# Nanobody changes at an interface with ribosomal protein bS16

The target was bS16, a protein of the small ribosomal subunit, from Pseudomonadota. The site comprised a short strand, the loop leading into it and an adjacent helical surface.

Target sequence: MALKIRLSRGGSKKRPYYHIVVADARSPRDGRFLERVGAWDPMLPKDKPRVKLNEDRIQHWLNQGAQPTDRVLRFLDAAGLKKRPARNNPHKGEPGKKAQERIAAAKQAAEDAKAAEASA

Starting nanobody: QGQLVESGGGLVQPGGSLRLSCADAGSSFDFYVMGWYRQAPGKERELVARILDDGSTNYADFVKGRFTISRDNAKSTLYLQMNSLKPEDTAMYYCAKWVRLAGGILEQYWGQGTRVTVSA

This is the structural model for those sequences.
Amino acid sequence: MALKIRLSRGGSKKRPYYHIVVADARSPRDGRFLERVGAWDPMLPKDKPRVKLNEDRIQHWLNQGAQPTDRVLRFLDAAGLKKRPARNNPHKGEPGKKAQERIAAAKQAAEDAKAAEASA
Amino acid sequence: QGQLVESGGGLVQPGGSLRLSCADAGSSFDFYVMGWYRQAPGKERELVARILDDGSTNYADFVKGRFTISRDNAKSTLYLQMNSLKPEDTAMYYCAKWVRLAGGILEQYWGQGTRVTVSA
């Protein structure tokens, strides 16, 4: 069974809101899902929490092999729940193995912050 | 509540120094992860430095020992000391934190940003 952790569009037509859900990969994107494990509200003011994650439930599904989509993985990496590997985009001055892990975590946090703010 | 207020940005010459402050006006400086991010015009937001609740720190590779993250628990304030500034450091600098709530819910909060300009 191929499980995904992905965004499911909710809210009204003029005010998008996203649930973060675990679903079978073959299910329609906005259809049936197994569990809602978080939320992303890109329209909230900057002083409100635009991203919410259920730590224990997300960890459970990750342990069951669920694969987060790239946007969800950015949120998970920022929160320290799953490291987002660097994309195969070569960059000059590659660091050593330990430093590479820290750089990947730092890049994910920055990308998640930009994605959350850009969706405002 | 997660009200973060950045200050300390400004215009400085190359080689100069600035100290950024991020006051946590919300609760008793209760965070899971807190950090500084920056976004230059036309670029993606990127992590600069972060500090965890156990005091351990991570720095982006481009920092190369020039910046130091620290905190003052008595003042509920996170700092970024920036030395040997370069024109490439020109960006909006943001403070962000993740907090853990009851029920294992993680929430992310952002400040408004403070502008840093490094030019001759």

All structures and effects on binding described here were computed, and none was measured. Residues are numbered sequentially along each chain, not by an antibody scheme. The starting nanobody bound mainly through its CDR3 loop, and each trial was compared with the working design, the best up to that point.

## Contacts along the target strand

Trial 1 put tyrosine in place of both Asn58 in CDR2 and Leu106 in CDR3. Asn58 had grazed target Arg102, while Leu106 had shared a backbone hydrogen bond with target Leu53 and rested against Glu55 and Leu81. Predicted affinity fell sharply. No reliable binding pose emerged, and the loss could not be assigned to either change from this trial alone.

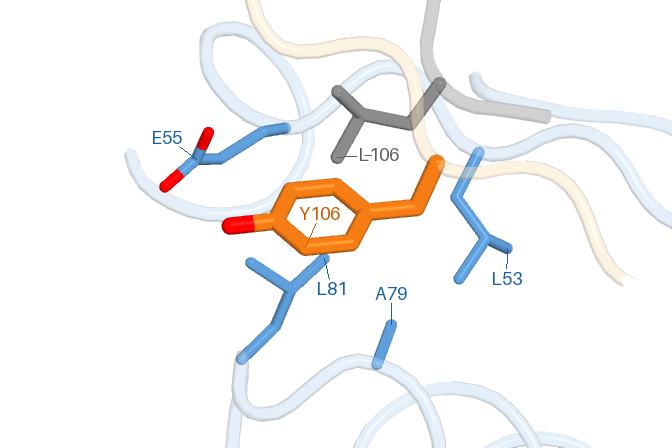
Tyrosine (orange) in place of Leu106 (gray), with target Leu53, Glu55, Ala79 and Leu81 in blue. Only one of the repeated predictions is pictured each time, with dashes for its possible hydrogen bonds; some don't hold up in repeat predictions, and the text doesn't count them.

Trial 2 tested tyrosine in place of Glu107, a CDR3 residue that lay against target Pro49 and Lys52 and formed a salt bridge with the lysine. The variant ranked far lower and could not be placed with confidence. A neutral ring cannot keep that charge pair, which probably contributed.

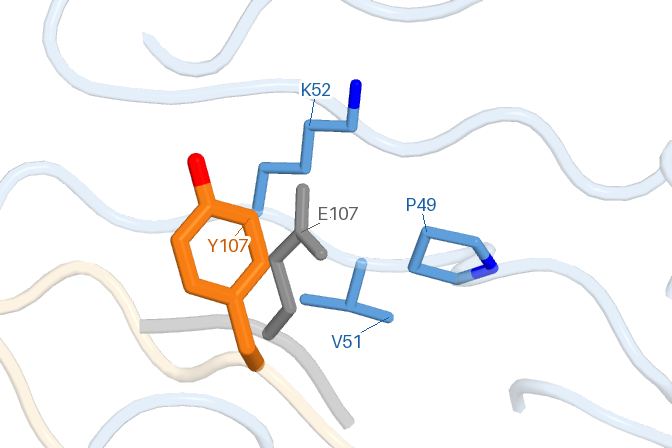
Tyrosine in place of Glu107, overlaid on the earlier pose beside target Pro49, Val51 and Lys52.

Trial 3 combined tyrosine in place of Leu106 with glutamine in place of Glu107, altering the binder residues that paired with target Leu53 and Lys52. The combination was expected to reduce affinity greatly, and its pose was uncertain. Glutamine keeps glutamate's shape without its charge, but that effect was not separated from the tyrosine's.

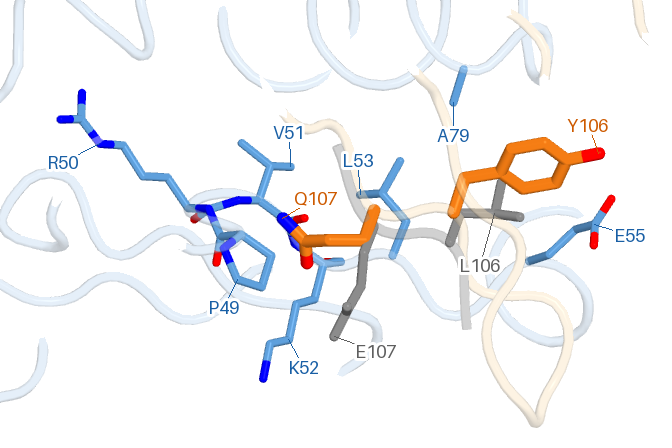
Tyrosine in place of Leu106 and glutamine in place of Glu107, on the earlier pose near target Pro49, Lys52, Leu53 and Glu55.

In trial 4, the only change was tyrosine in place of Leu106, which had contacted target Leu53, Glu55 and Leu81. Predicted affinity fell, and no dependable pose was found. The larger, more polar ring may have fitted poorly. The fall was smaller than in trials 1 and 3, suggesting that the accompanying changes there added a cost.

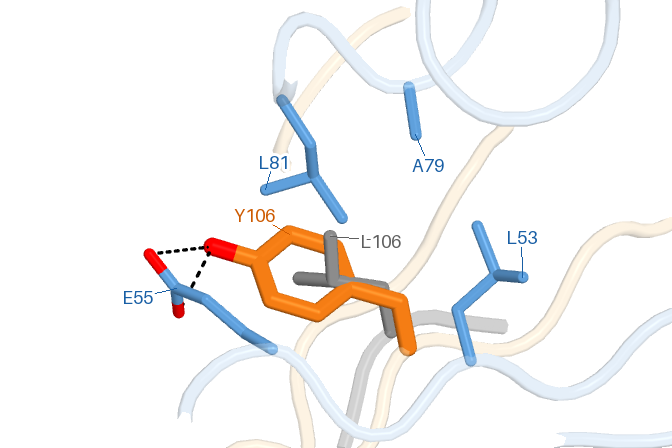
Tyrosine in place of Leu106, among target Leu53, Glu55, Ala79 and Leu81.

## CDR1 and the neighbouring CDR3 contacts

Trial 5 introduced leucine in place of Val33, a CDR1 residue with no consistent target contact. The change was expected to enhance affinity and was carried forward. Leu33 lightly touched target Ala78, Ala79 and Gly80 at the end of a helix, where a longer nonpolar side chain may have covered the small residues better. The pose also shifted, so the benefit need not have been local.

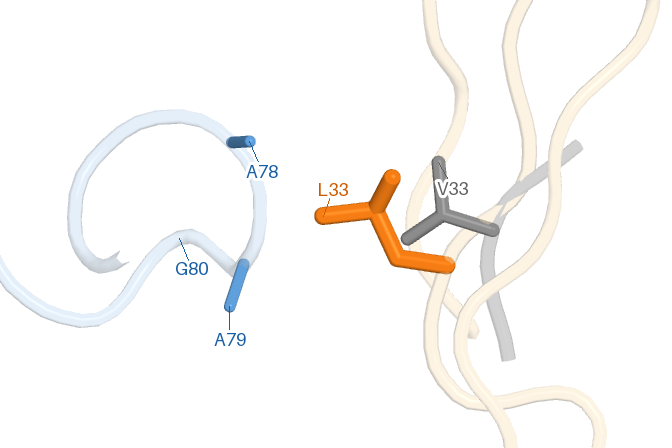
Leucine in place of Val33, with target Ala78, Ala79 and Gly80.

Trial 6 put tryptophan in place of Leu106, which in the new working design still bonded to the backbone of target Leu53 and leaned on Glu55. Predicted affinity dropped steeply, leaving no well-defined complex. The bulky indole may have kept the two backbones from pairing.

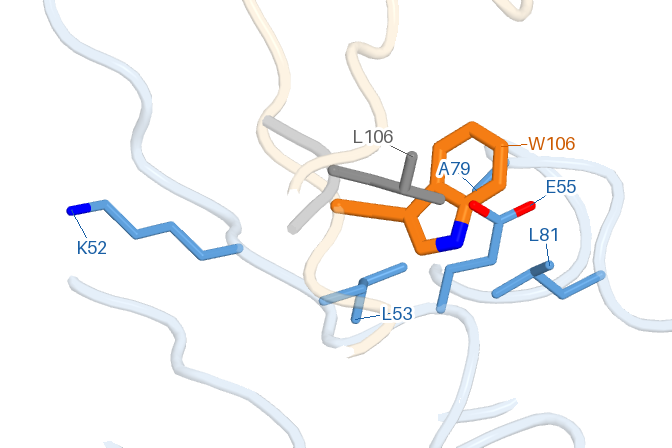
Tryptophan in place of Leu106, overlaid on the earlier pose near target Leu53, Glu55 and Leu81.

Lysine in place of Glu107, in trial 7, reversed the charge of the binder residue that met target Pro49 and Lys52. This design ranked far lower. Its pose was unresolved, but exchanging a salt bridge for repulsion from Lys52 was a likely cause.

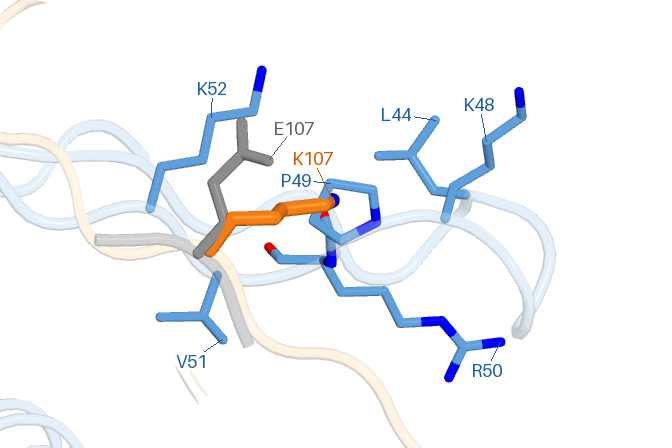
Lysine in place of Glu107, on the earlier pose beside target Lys48, Pro49 and Lys52.

Trial 8 tested phenylalanine in place of Leu106, next to target Leu53 and Glu55. A large reduction in affinity was predicted, with no trustworthy pose. Since phenylalanine is nonpolar and lacks tyrosine's hydroxyl, ring size or shape seemed a better explanation than polarity.

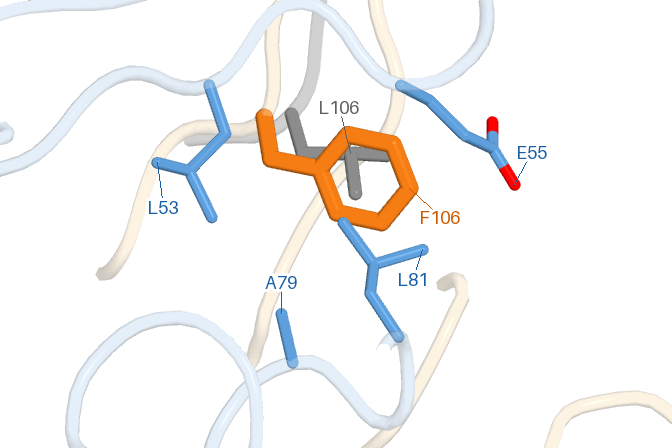
Phenylalanine in place of Leu106, superimposed on the earlier pose with target Leu53, Glu55, Ala79 and Leu81.

Trial 9 introduced glutamate in place of Tyr32, a CDR1 residue that hydrogen-bonded to the backbone of target Ala79. Predicted affinity fell markedly. The nanobody shifted, and Glu32 made no lasting target contact. Glutamate is shorter and, when charged, cannot donate a hydrogen bond, so it was probably a poor partner for the carbonyls at the helix end.

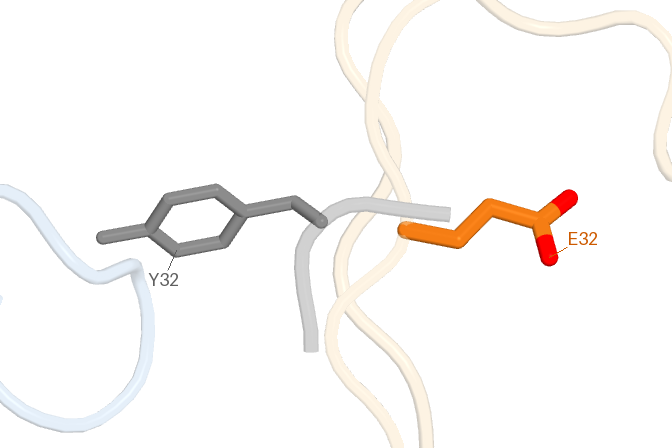
Glutamate in place of Tyr32, with the old binder laid onto the new pose and no target residue near enough to draw.

## Between the strand and the helix

Trial 10 put phenylalanine in place of Trp98. This CDR3 tryptophan spanned target Val51 and Leu53 on the strand and Ala78 and Ala79 on the helix, and hydrogen-bonded to the Ala78 backbone. The variant ranked far lower and lacked a credible pose. Aromatic character alone appeared insufficient, as phenylalanine covers less surface and has no ring NH to donate.

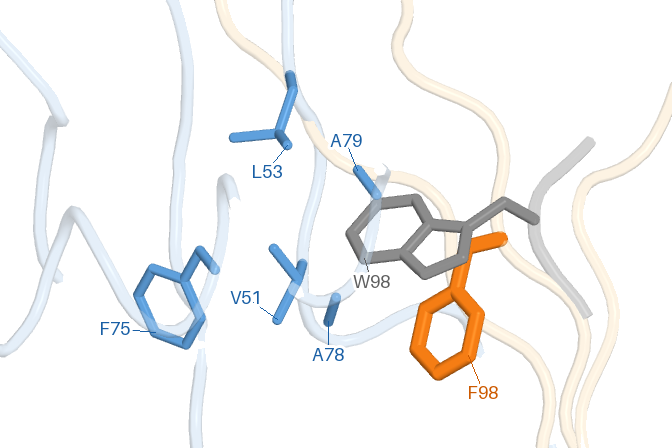
Phenylalanine in place of Trp98, on the earlier pose among target Val51, Leu53, Phe75, Ala78 and Ala79.

Trial 11 paired asparagine in place of Arg100 with leucine in place of Glu107. These CDR3 residues had formed salt bridges with target Glu55 and Lys52, respectively. Together the changes were expected to reduce affinity substantially, and the binding geometry became uncertain. Removal of both charge pairs was a plausible reason, although their separate shares were unknown.

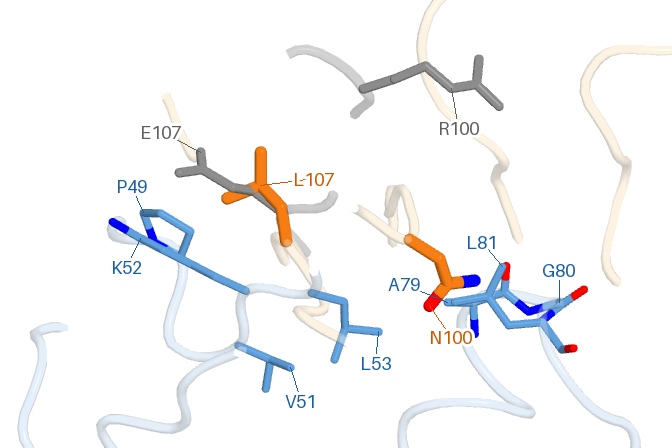
Asparagine in place of Arg100 and leucine in place of Glu107, on the earlier pose near target Pro49, Lys52, Leu53 and Leu81.

Trial 12 repeated tyrosine in place of Leu106, beside target Leu53 and Glu55, now with Leu33 in the binder. Predicted affinity fell steeply, and the complex could not be modelled reliably. The CDR1 change had apparently made no room for a ring here.

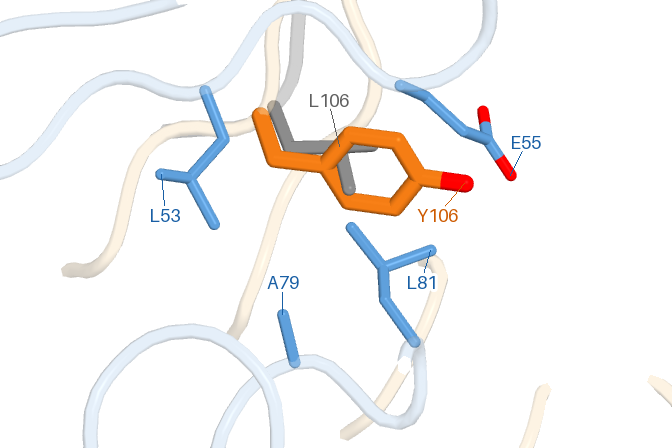
Tyrosine in place of Leu106, overlaid on the earlier pose with target Leu53, Glu55, Ala79 and Leu81.

In trial 13, phenylalanine in place of Leu106 accompanied alanine in place of Glu107, where the binder had contacted target Pro49, Lys52, Leu53 and Glu55. The pair ranked far lower, without a settled pose. Phenylalanine alone had already caused a large predicted loss, so little could be learned about alanine.

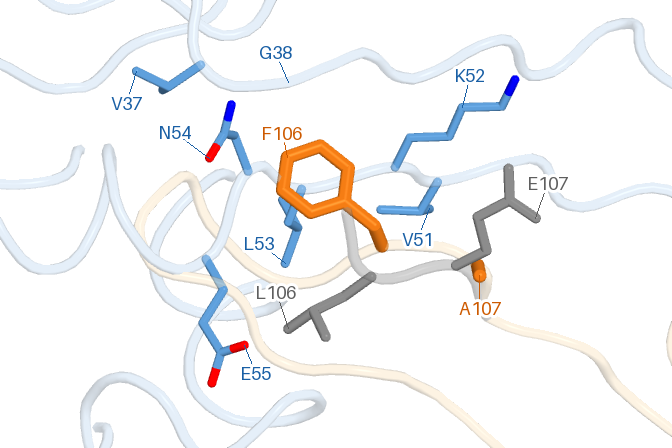
Phenylalanine in place of Leu106 and alanine in place of Glu107, on the earlier pose along target Val51 to Glu55.

Trial 14 put asparagine in place of Leu33 and histidine in place of the binder's Arg50, in CDR2. Leu33 had brushed target Ala78 to Gly80, while Arg50 had formed a salt bridge with target Asp77 and a hydrogen bond to its backbone. Predicted affinity declined greatly, and no contacts could be assigned confidently. Either a polar amide facing the alanines or a short, mostly neutral histidine facing the aspartate could have been responsible.

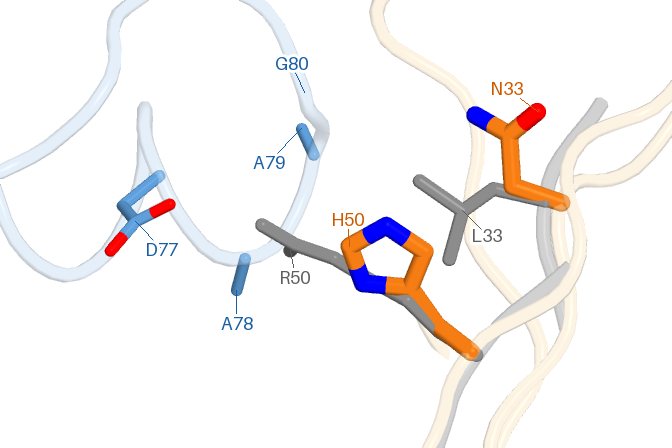
Asparagine in place of Leu33 and histidine in place of binder Arg50, on the earlier pose beside target Asp77 to Gly80.

## The CDR3 turn and its flanks

Trial 15 combined histidine in place of Gly104 with isoleucine in place of Leu106. The original residues had made backbone hydrogen bonds with target Glu55 and Leu53, respectively. The design ranked far lower and had no convincing pose. Adding a side chain at 104 or branching nearer the backbone at 106 might each have disturbed this pairing.

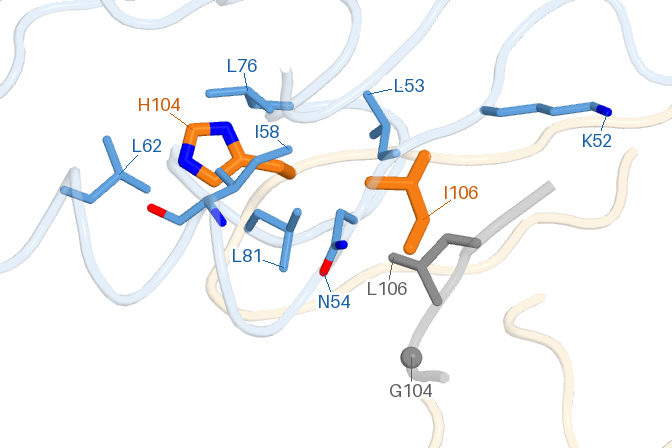
Histidine in place of Gly104 and isoleucine in place of Leu106, on the earlier pose near target Lys52, Leu53, Asn54 and Leu81.

Trial 16 tested arginine in place of Trp98, which covered target Val51, Leu53, Ala78 and Ala79. The change was expected to reduce affinity severely, and the nanobody's placement was unclear. Arginine can donate hydrogen bonds, but its charge and flexibility probably suited this nonpolar patch poorly. Like phenylalanine, it offered only part of tryptophan's chemistry.

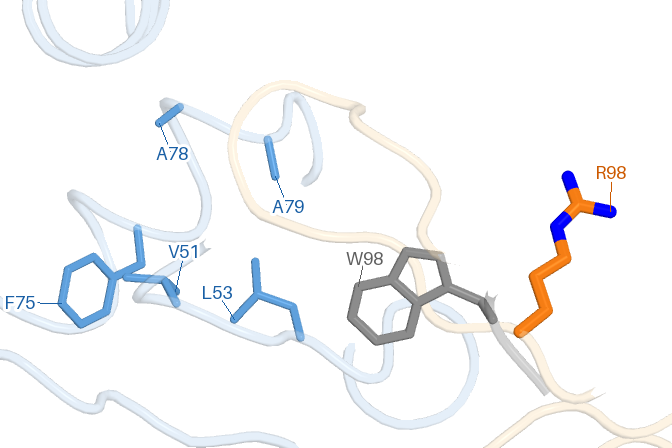
Arginine in place of Trp98, with target Val51, Leu53, Phe75, Ala78 and Ala79.

Trial 17 introduced proline in place of Ala102 and arginine in place of Gln108, both in CDR3. Ala102 had no persistent target contact, whereas Gln108 shared a backbone hydrogen bond with target Val51. Predicted affinity rose, and both changes joined the working design. In the shifted pose, Pro102 still made no regular contact, and Arg108 only skimmed target Lys48 to Val51, Phe75 and Ala78. These contacts did not explain the gain. Proline may have stiffened the loop, but neither change was tested alone.

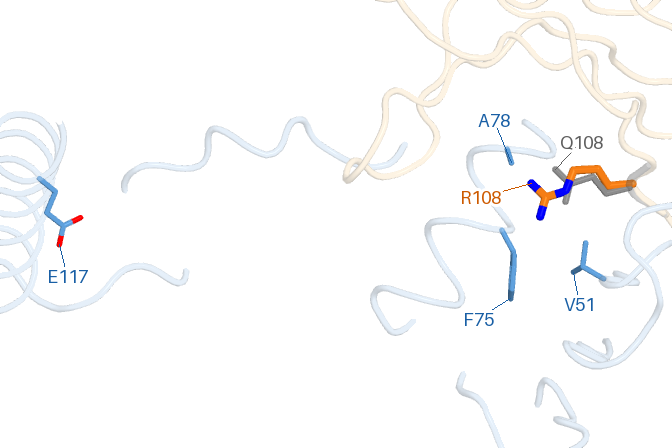
Arginine in place of Gln108, with target Val51, Phe75, Ala78 and Glu117.

Trial 18 put lysine in place of Arg100, the partner of target Glu55, and asparagine in place of Arg108, which had lightly touched the surface around target Val51. The variant ranked lower. Lys100 kept the salt bridge, and Asn108 made a backbone hydrogen bond with Val51. As the pose moved, binder Tyr32 exchanged its bond to target Ala79 for one to Glu55, binder Tyr109 met target Lys48, and binder Arg45 approached target Lys46. That like-charge encounter or the lost Ala79 bond may have outweighed the new contacts.

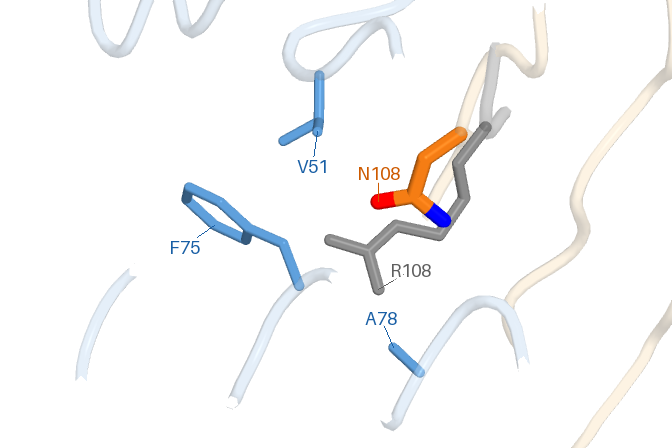
Asparagine in place of Arg108, with target Val51, Phe75 and Ala78.

Trial 19 tested aspartate in place of Gly104, whose backbone bonded to that of target Glu55. Predicted affinity fell sharply, and no reliable pose remained. Together with trial 15, this suggested that the turn depended on glycine's small size or backbone freedom. Repulsion from target Glu55 and Asp56 may have added to the penalty.

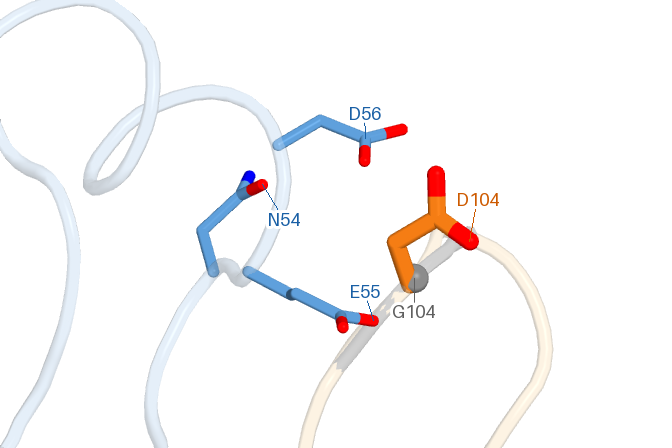
Aspartate in place of Gly104, overlaid on the earlier pose beside target Asn54, Glu55 and Asp56.

## The interface as a whole

The best design came from trial 17, with leucine in place of Val33, proline in place of Ala102 and arginine in place of Gln108. It ranked far higher than the starting nanobody, and its interface was predicted with confidence.

Final nanobody: QGQLVESGGGLVQPGGSLRLSCADAGSSFDFYLMGWYRQAPGKERELVARILDDGSTNYADFVKGRFTISRDNAKSTLYLQMNSLKPEDTAMYYCAKWVRLPGGILERYWGQGTRVTVSA

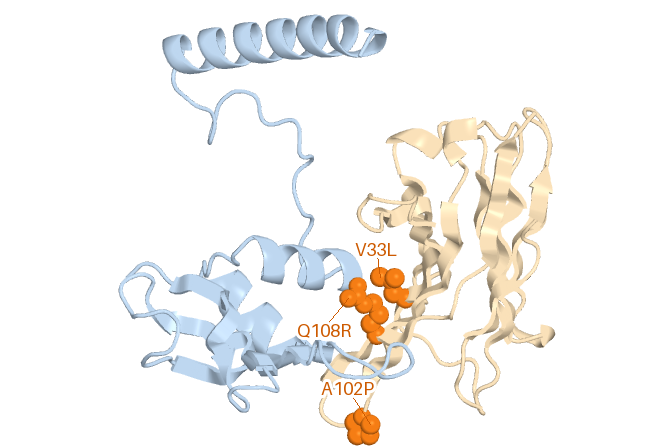
The final complex, with the target pale blue, the binder pale orange and side chains that differ from the start as orange spheres.

The predictions favored a binder that followed the target strand with CDR3 while also reaching the adjacent helix. Tryptophan at binder position 98 joined the two surfaces, covering nonpolar residues and bonding to target Ala78. Glycine at 104 and leucine at 106 supported backbone pairing, flanked by a positive residue at 100 for target Glu55 and glutamate at 107 for target Lys52. Binder Ile105 and Tyr109 lay against target Asn54 and Pro49 but were never varied.

At the helix, the favored design had tyrosine at 32 and leucine at 33 against target Ala79, arginine at 50 for target Asp77, and an untested salt bridge from framework Glu44 to target Arg74. Pro102 and Arg108 in the binder were favored as a pair. The predictions argued against aromatic rings at 106, replacing Trp98 or Gly104, glutamate at 32, and removing or reversing the negative charge at 107.